Side-chain changes in an antibody Fv designed against a periplasmic copper-binding protein

The target is a periplasmic copper-binding protein from Pseudomonadota: MVKGEVKKIDEPAGKITMKHGPIKNLDMDEDGMTMVFRVQDPAMLKQVKVGDKVQFQAERATAGITVTKIEKQK

The starting Fv, with VH and VL each numbered sequentially, is: VH: QVQLVQSGAEVKKPGASVKVSCKAFGYGSTDRAIHWVRQAPGQGLEWVGWISRNAKQINYAQKFQGRVTMTRDTSISTAYMELSRLRSDDTAVYYCARPLEPDSNRYIWGQGTMVTVSS VL: DIQMTQSPSSVSASVGDRVTIACRASESIVNELNWYQQRPGKAPQLLIYAASNLDSGVPSRFSGSGSGTDFTLTINSLQPEDFATYYCQQVLGVNWTFGGGTKLEIK

All structures and binding outcomes described here are predicted by computation, and none has been measured.

The first trial puts aspartate in place of VH Asn54, in CDR-H2, and predicted affinity is lower. The asparagine hydrogen-bonds to the backbone of target Asp27 and rests against target Asp29. The variant cannot be placed reliably, but a negative charge would probably be repelled by these two aspartates. The starting sequence remains the working design.

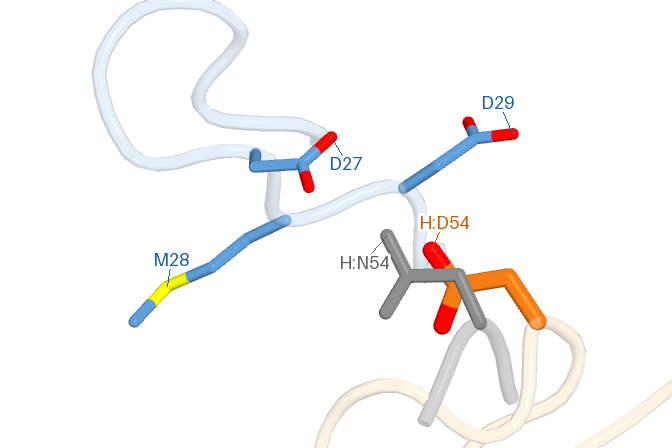
Aspartate in place of VH Asn54 beside target Asp27 and Asp29, with the old side chain gray, the new one orange and target residues blue. Only one of the repeated predictions is pictured each time, with dashes for its possible hydrogen bonds; the text goes by what most predictions agree on, which may be fewer bonds.

The next trial combines serine in place of VH Arg32, arginine in place of VH Pro102 and proline in place of VH Asp103. The set is predicted to be damaging and is dropped. In CDR-H1, Arg32 only grazes target Glu30. In CDR-H3, Pro102 has no lasting contact, while Asp103 lies against target Lys19 and Gly32 and makes a backbone hydrogen bond to that lysine. Moving a proline may reshape this loop, though no single swap can be blamed.

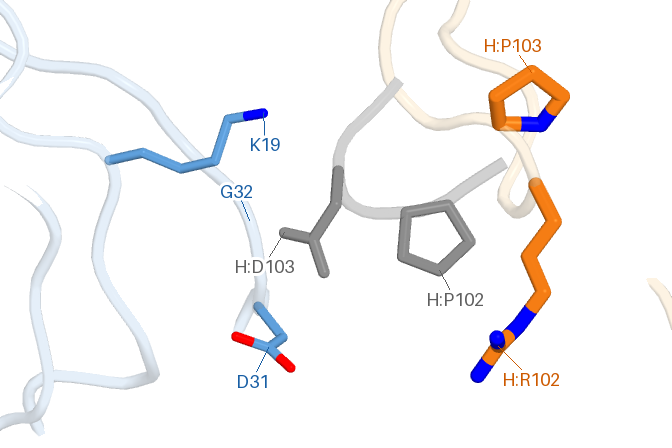
Arginine and proline in place of VH Pro102 and Asp103, overlaid on the earlier pose near target Lys19, Asp31 and Gly32.

With tyrosine in place of VL Glu32, in CDR-L1, the Fv is far less likely to bind, by the model. The glutamate forms a salt bridge with target Lys7, which a neutral ring cannot reproduce. The tyrosine's own contacts are uncertain, so the lost charge pair is the simplest explanation.

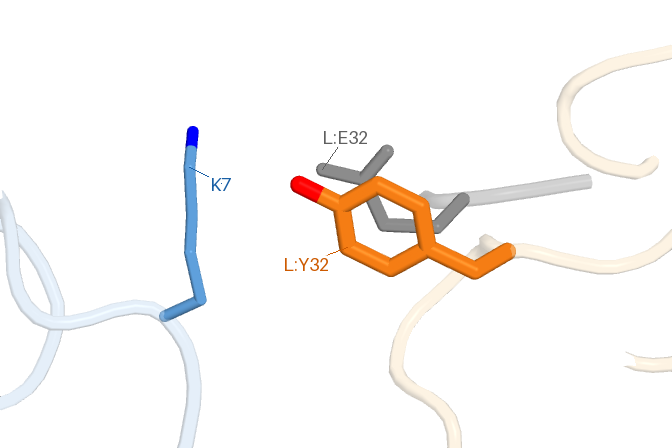
Tyrosine in place of VL Glu32, with target Lys7.

Tryptophan in place of VL Leu92, in CDR-L3, gives much lower predicted affinity. The leucine sits against Thr17 on a target strand. No dependable arrangement emerges for the variant, and the rigid double ring may fit poorly where the smaller, branched side chain lies.

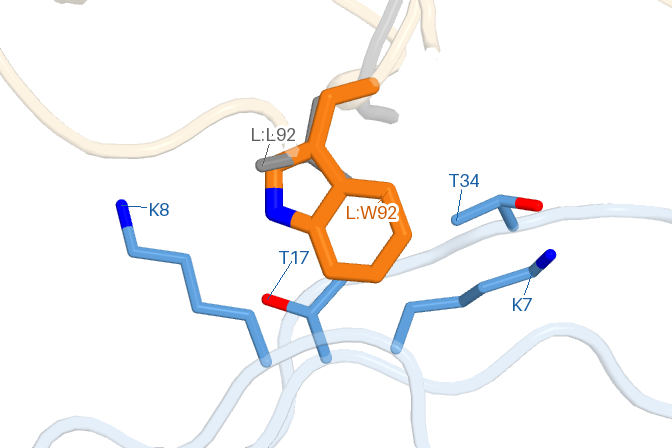
Tryptophan in place of VL Leu92, overlaid on the earlier pose near target Lys7, Lys8, Thr17 and Thr34.

Asparagine in place of VH Lys56, in CDR-H2, is predicted to be damaging. The lysine lies alongside target Asp27, in a strongly acidic loop. Where the asparagine would sit is unclear, but it is shorter and uncharged, and plausibly gives up both reach and electrostatic attraction.

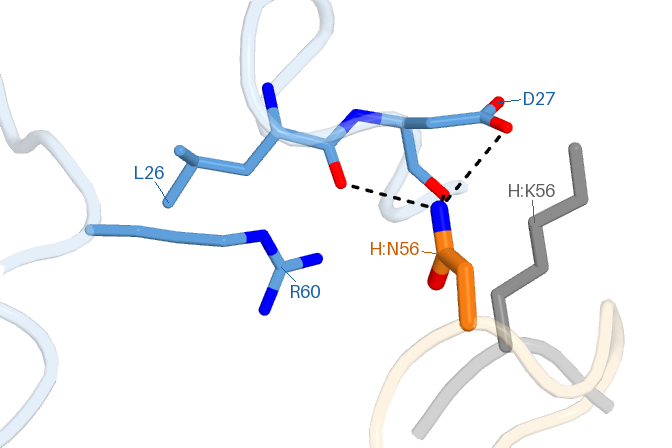
Asparagine in place of VH Lys56, with target Leu26, Asp27 and Arg60.

Back in CDR-L3, asparagine in place of VL Leu92 makes binding far less likely, by the model, and leaves the complex poorly defined. Asparagine is close to leucine in size but polar. Taken with the tryptophan result, this suggests that the contact with target Thr17 depends on nonpolar character as well as shape.

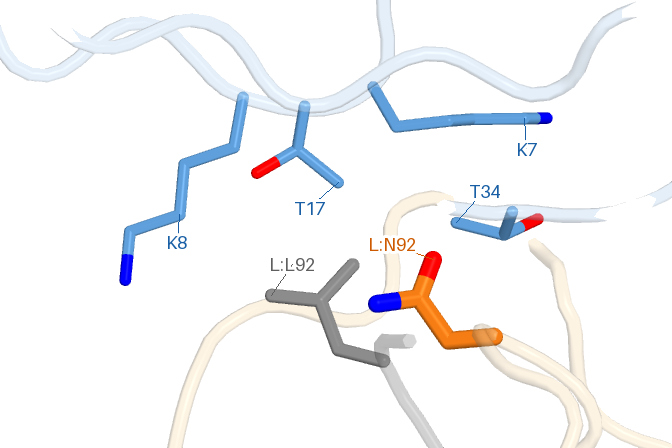
Asparagine in place of VL Leu92, with target Lys7, Lys8, Thr17 and Thr34.

When tyrosine stands in place of VH Arg53, in CDR-H2, predicted affinity is much lower. The arginine forms a salt bridge with target Asp29, hydrogen-bonds to its backbone and leans on target Glu30. The variant has no trustworthy pose, and the starting arrangement may rely on this positive charge to hold the acidic loop.

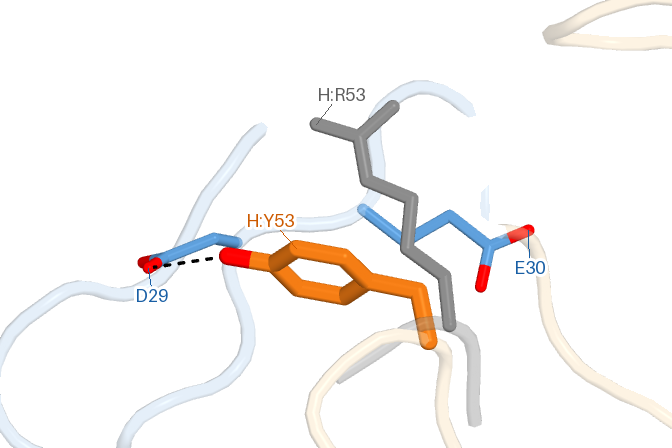
Tyrosine in place of VH Arg53, with target Asp29 and Glu30.

Lysine in place of VL Val94, in CDR-L3, is predicted to be damaging, so the working design is still the starting one. The valine only brushes target Met33 and Thr34, and the lysine's contacts are unresolved. So light a contact explains little, although partly burying a charge beside methionine could be costly.

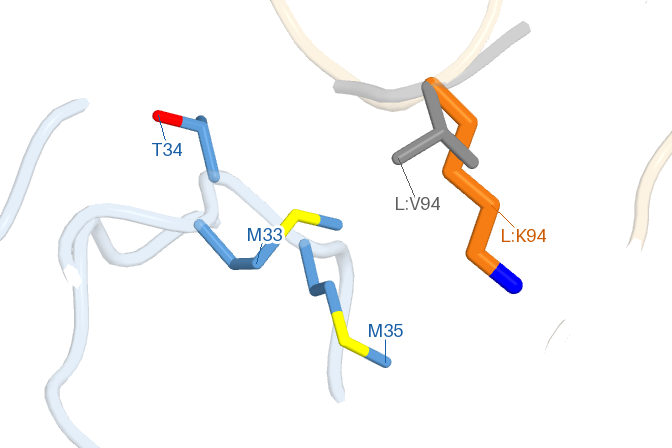
Lysine in place of VL Val94, with target Met33, Thr34 and Met35.

With glycine in place of VH Ala33, in CDR-H1, predicted affinity is higher, and the swap enters the working design. The backbone hydrogen bond from this position to target Glu30 persists, and the gains appear nearby. VH Arg32 now forms a salt bridge with target Glu30 and a hydrogen bond to the backbone of target Asp31, while VH Arg53 adds a backbone hydrogen bond to the same glutamate. Removing the methyl group probably lets the target loop settle more closely.

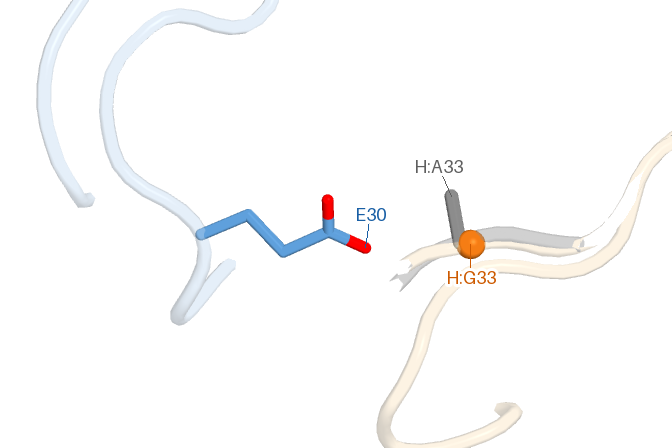
Glycine in place of VH Ala33, with target Glu30.

The following trial introduces glutamate in place of VH Lys56, isoleucine in place of VL Val30 and glutamate in place of VL Gly93. Together they are predicted to be severely damaging, and none is kept. The two original VL residues make only glancing contact with target Lys7 and Thr34, respectively. Reversing the charge beside target Asp27 is a reasonable suspect, given the earlier loss at VH position 56, but the new geometry is uncertain and the effects cannot be separated.

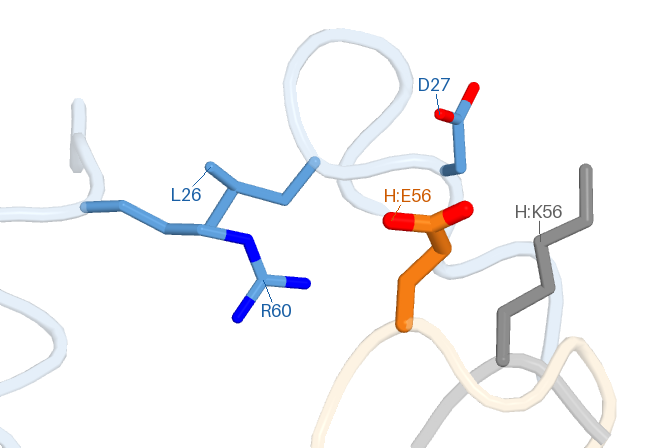
Glutamate in place of VH Lys56, with target Leu26, Asp27 and Arg60.

In CDR-H2, glutamate in place of VH Trp50, histidine in place of VH Arg53 and methionine in place of VH Gln57 leave the Fv far less likely to bind, by the model. In the working design, the tryptophan covers target Met33, the arginine holds target Asp29 and Glu30, and the glutamine meets target Met28 and hydrogen-bonds to the backbone of target Leu26. No convincing complex replaces this one, perhaps because an aromatic surface, a positive charge and an amide disappear at once.

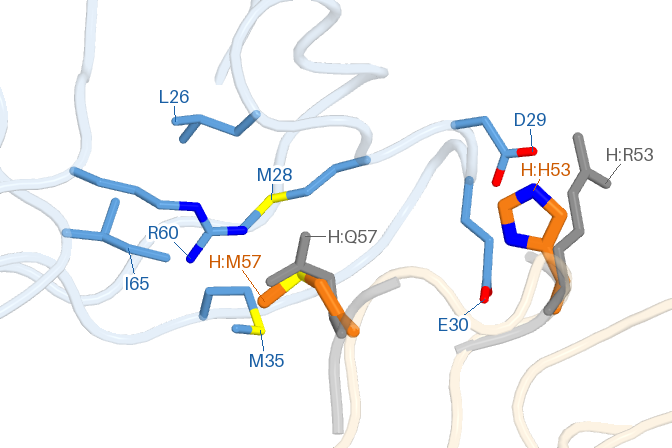
Histidine and methionine in place of VH Arg53 and Gln57, overlaid on the earlier pose near target Leu26, Met28, Asp29 and Glu30.

Next come alanine in place of VH Gly33, glycine in place of VH Ala55 and tyrosine in place of VL Gly93. The combination is predicted to be advantageous and becomes the working design. Where the VL glycine scarcely reached target Thr34, the tyrosine spreads across target Thr17, Thr34 and Val36, whose methyl-bearing side chains suit an aromatic ring. VH Gly55 comes lightly against target Asp29, whereas the alanine had no regular partner.

The pose also shifts. VH Trp50 gains contact with target Glu30, and VH Ser52 and the backbone of VH Asn54 hydrogen-bond to target Asp29. In exchange, VH position 33 loses its bond to target Glu30, VH Arg32 loses its salt bridge and hydrogen bond, and VH Arg53 no longer lies against target Asp29. The tyrosine is a plausible contributor, but the gain can be assigned only to the whole set.

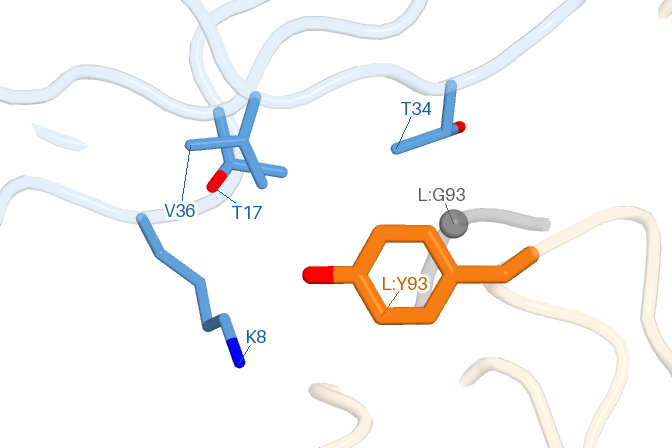
Tyrosine in place of VL Gly93, with target Lys8, Thr17, Thr34 and Val36.

With histidine in place of VH Ser52 and asparagine in place of VH Gln57, predicted affinity is much lower. The serine hydrogen-bonds to target Asp29, and the glutamine now reaches the backbone of target Asp29 and Glu30 while resting on target Met28. Histidine may be too bulky and asparagine too short for this network, though the variant's structure is too uncertain to confirm either idea.

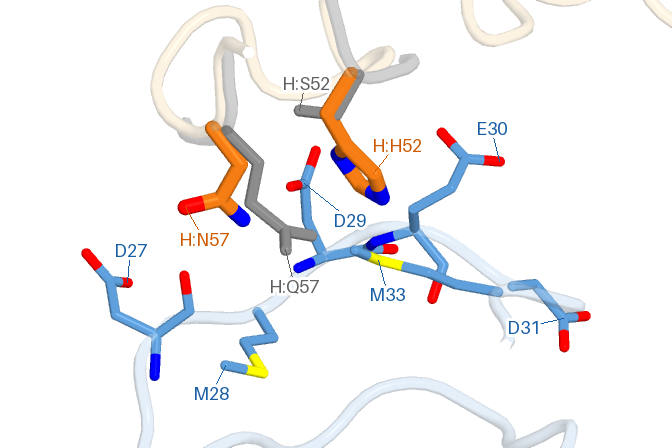
Histidine and asparagine in place of VH Ser52 and Gln57, overlaid on the earlier pose near target Met28, Asp29 and Glu30.

Valine in place of VH Trp50, glutamate in place of VH Gln57 and asparagine in place of VL Leu92 are together predicted to be highly damaging. The tryptophan spans target Glu30 and Met33, and the leucine now lies on target Thr34, with a backbone hydrogen bond to it. The new contacts cannot be established, but each swap has a possible cost: valine offers less surface, glutamate brings negative charge to an acidic loop, and asparagine has already fared badly alone.

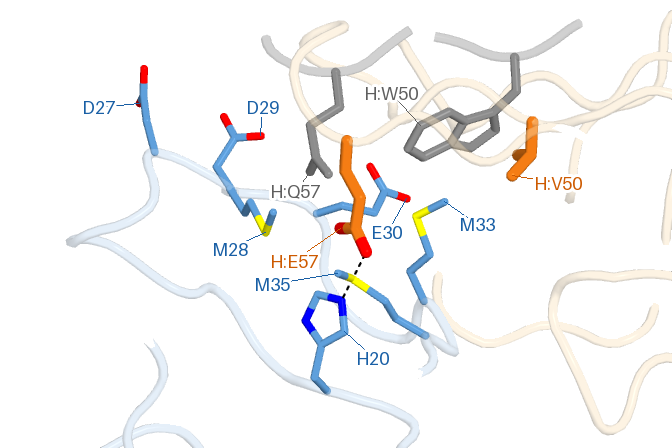
Valine and glutamate in place of VH Trp50 and Gln57, with target Met28, Asp29, Glu30 and Met33.

A variant with glycine in place of VH Ala33, phenylalanine in place of VH Arg53 and tyrosine in place of VL Leu92 is less likely to bind, by the model, and is set aside. The glycine restores its backbone bond to target Glu30. The tyrosine keeps leucine's contacts with target Thr34 and extends to target Lys7, Lys8 and Thr17. The phenylalanine lies on target Asp29 and Glu30 but lacks arginine's hydrogen bond to the Asp29 backbone, and VH Ser52 and Asn54 also lose their bonds to that aspartate. The added packing apparently fails to repay these polar losses.

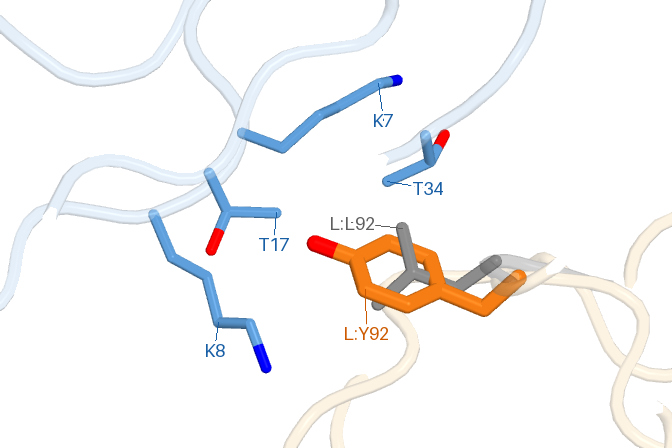
Tyrosine in place of VL Leu92, with target Lys7, Lys8, Thr17 and Thr34.

Pairing glycine in place of VH Ala33 with glutamate in place of VH Arg106 gives higher predicted affinity, and both swaps are carried forward. The glycine turns a faint contact with target Glu30 into a backbone hydrogen bond, and VH Asp103 gains one to target Lys19. Position 106, in CDR-H3, has no consistent target contact with either side chain, so contacts do not explain any part it plays. The glycine's earlier gain alone suggests that it contributes here.

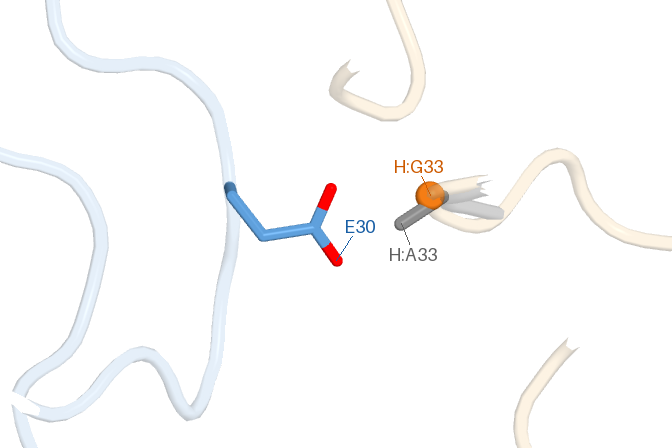
Glycine in place of VH Ala33, beside target Glu30.

Arginine in place of VL Tyr93 is predicted to be strongly damaging, and the tyrosine stays. The ring covers target Thr17, Thr34 and Val36, whereas the arginine variant finds no well-defined fit. A flexible, charged side chain is probably a poor match for this uncharged patch, and this single swap supports the tyrosine's importance.

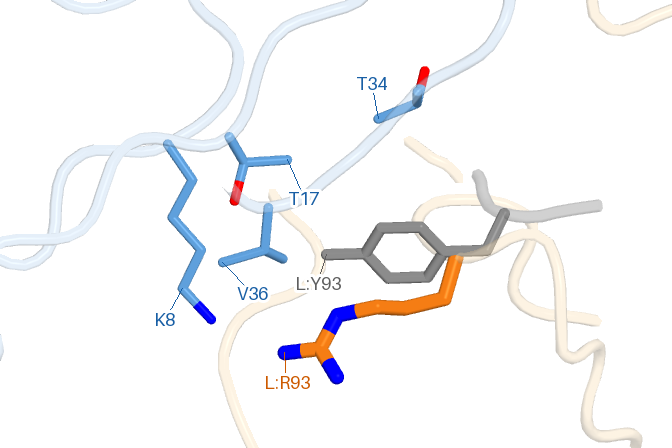
Arginine in place of VL Tyr93, with target Lys8, Thr17, Thr34 and Val36.

With glycine in place of VH Asn54, the Fv is more likely to bind, by the model, and the swap is kept. The backbone hydrogen bond to target Asp29 survives, while the asparagine's packing against that residue goes. No new contact accounts for the gain. Glycine may simply allow CDR-H2 to turn around the aspartate with less strain.

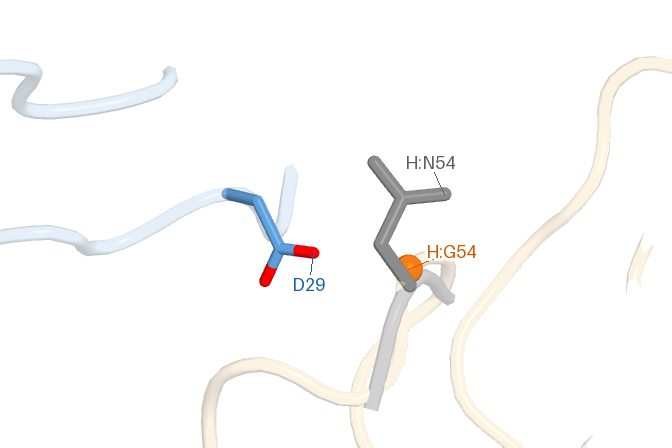
Glycine in place of VH Asn54, with target Asp29.

The best design overall differs from the start by VH Gly33, Gly54, Gly55 and Glu106 and by VL Tyr93. Its predicted affinity is much higher than that of the starting Fv, and its interface is modelled with confidence.

Its sequence is: VH: QVQLVQSGAEVKKPGASVKVSCKAFGYGSTDRGIHWVRQAPGQGLEWVGWISRGGKQINYAQKFQGRVTMTRDTSISTAYMELSRLRSDDTAVYYCARPLEPDSNEYIWGQGTMVTVSS VL: DIQMTQSPSSVSASVGDRVTIACRASESIVNELNWYQQRPGKAPQLLIYAASNLDSGVPSRFSGSGSGTDFTLTINSLQPEDFATYYCQQVLYVNWTFGGGTKLEIK

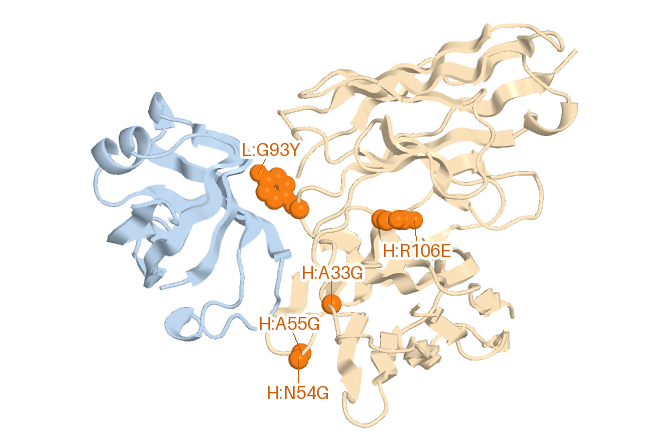
The whole final complex, with the target pale blue, the Fv pale orange and the side chains that differ from the start as orange spheres.

The predictions favor a binder that engages two different surfaces of this target. The first is the acidic loop from Asp27 to Asp31, which VH holds largely through hydrogen bonds. Small residues suit the closest positions: VH Gly33 bonds through its backbone to target Glu30, while VH Gly54 and Ser52 bond to target Asp29. Around them, the preference is for long basic or polar side chains, with VH Arg32, Arg53 and Gln57 along the loop and VH Lys56 paired with target Asp27. The broad ring of VH Trp50 and the nonpolar VL Val94 meet target Met33.

The second surface lies on the target's strands and is held by VL. Here the predictions favor acidic side chains, with VL Glu32 paired with target Lys7 and VL Glu27, which no trial varies, with target Lys8. They also favor leucine at VL position 92 and an aromatic ring at position 93, over target Thr17, Thr34 and Val36. They argue against adding negative charge beside the acidic loop, removing the basic residues that face it or the partner of target Lys7, placing positive charges at VL positions 93 and 94, and trading the hydrogen bonds around target Asp29 for extra bulk.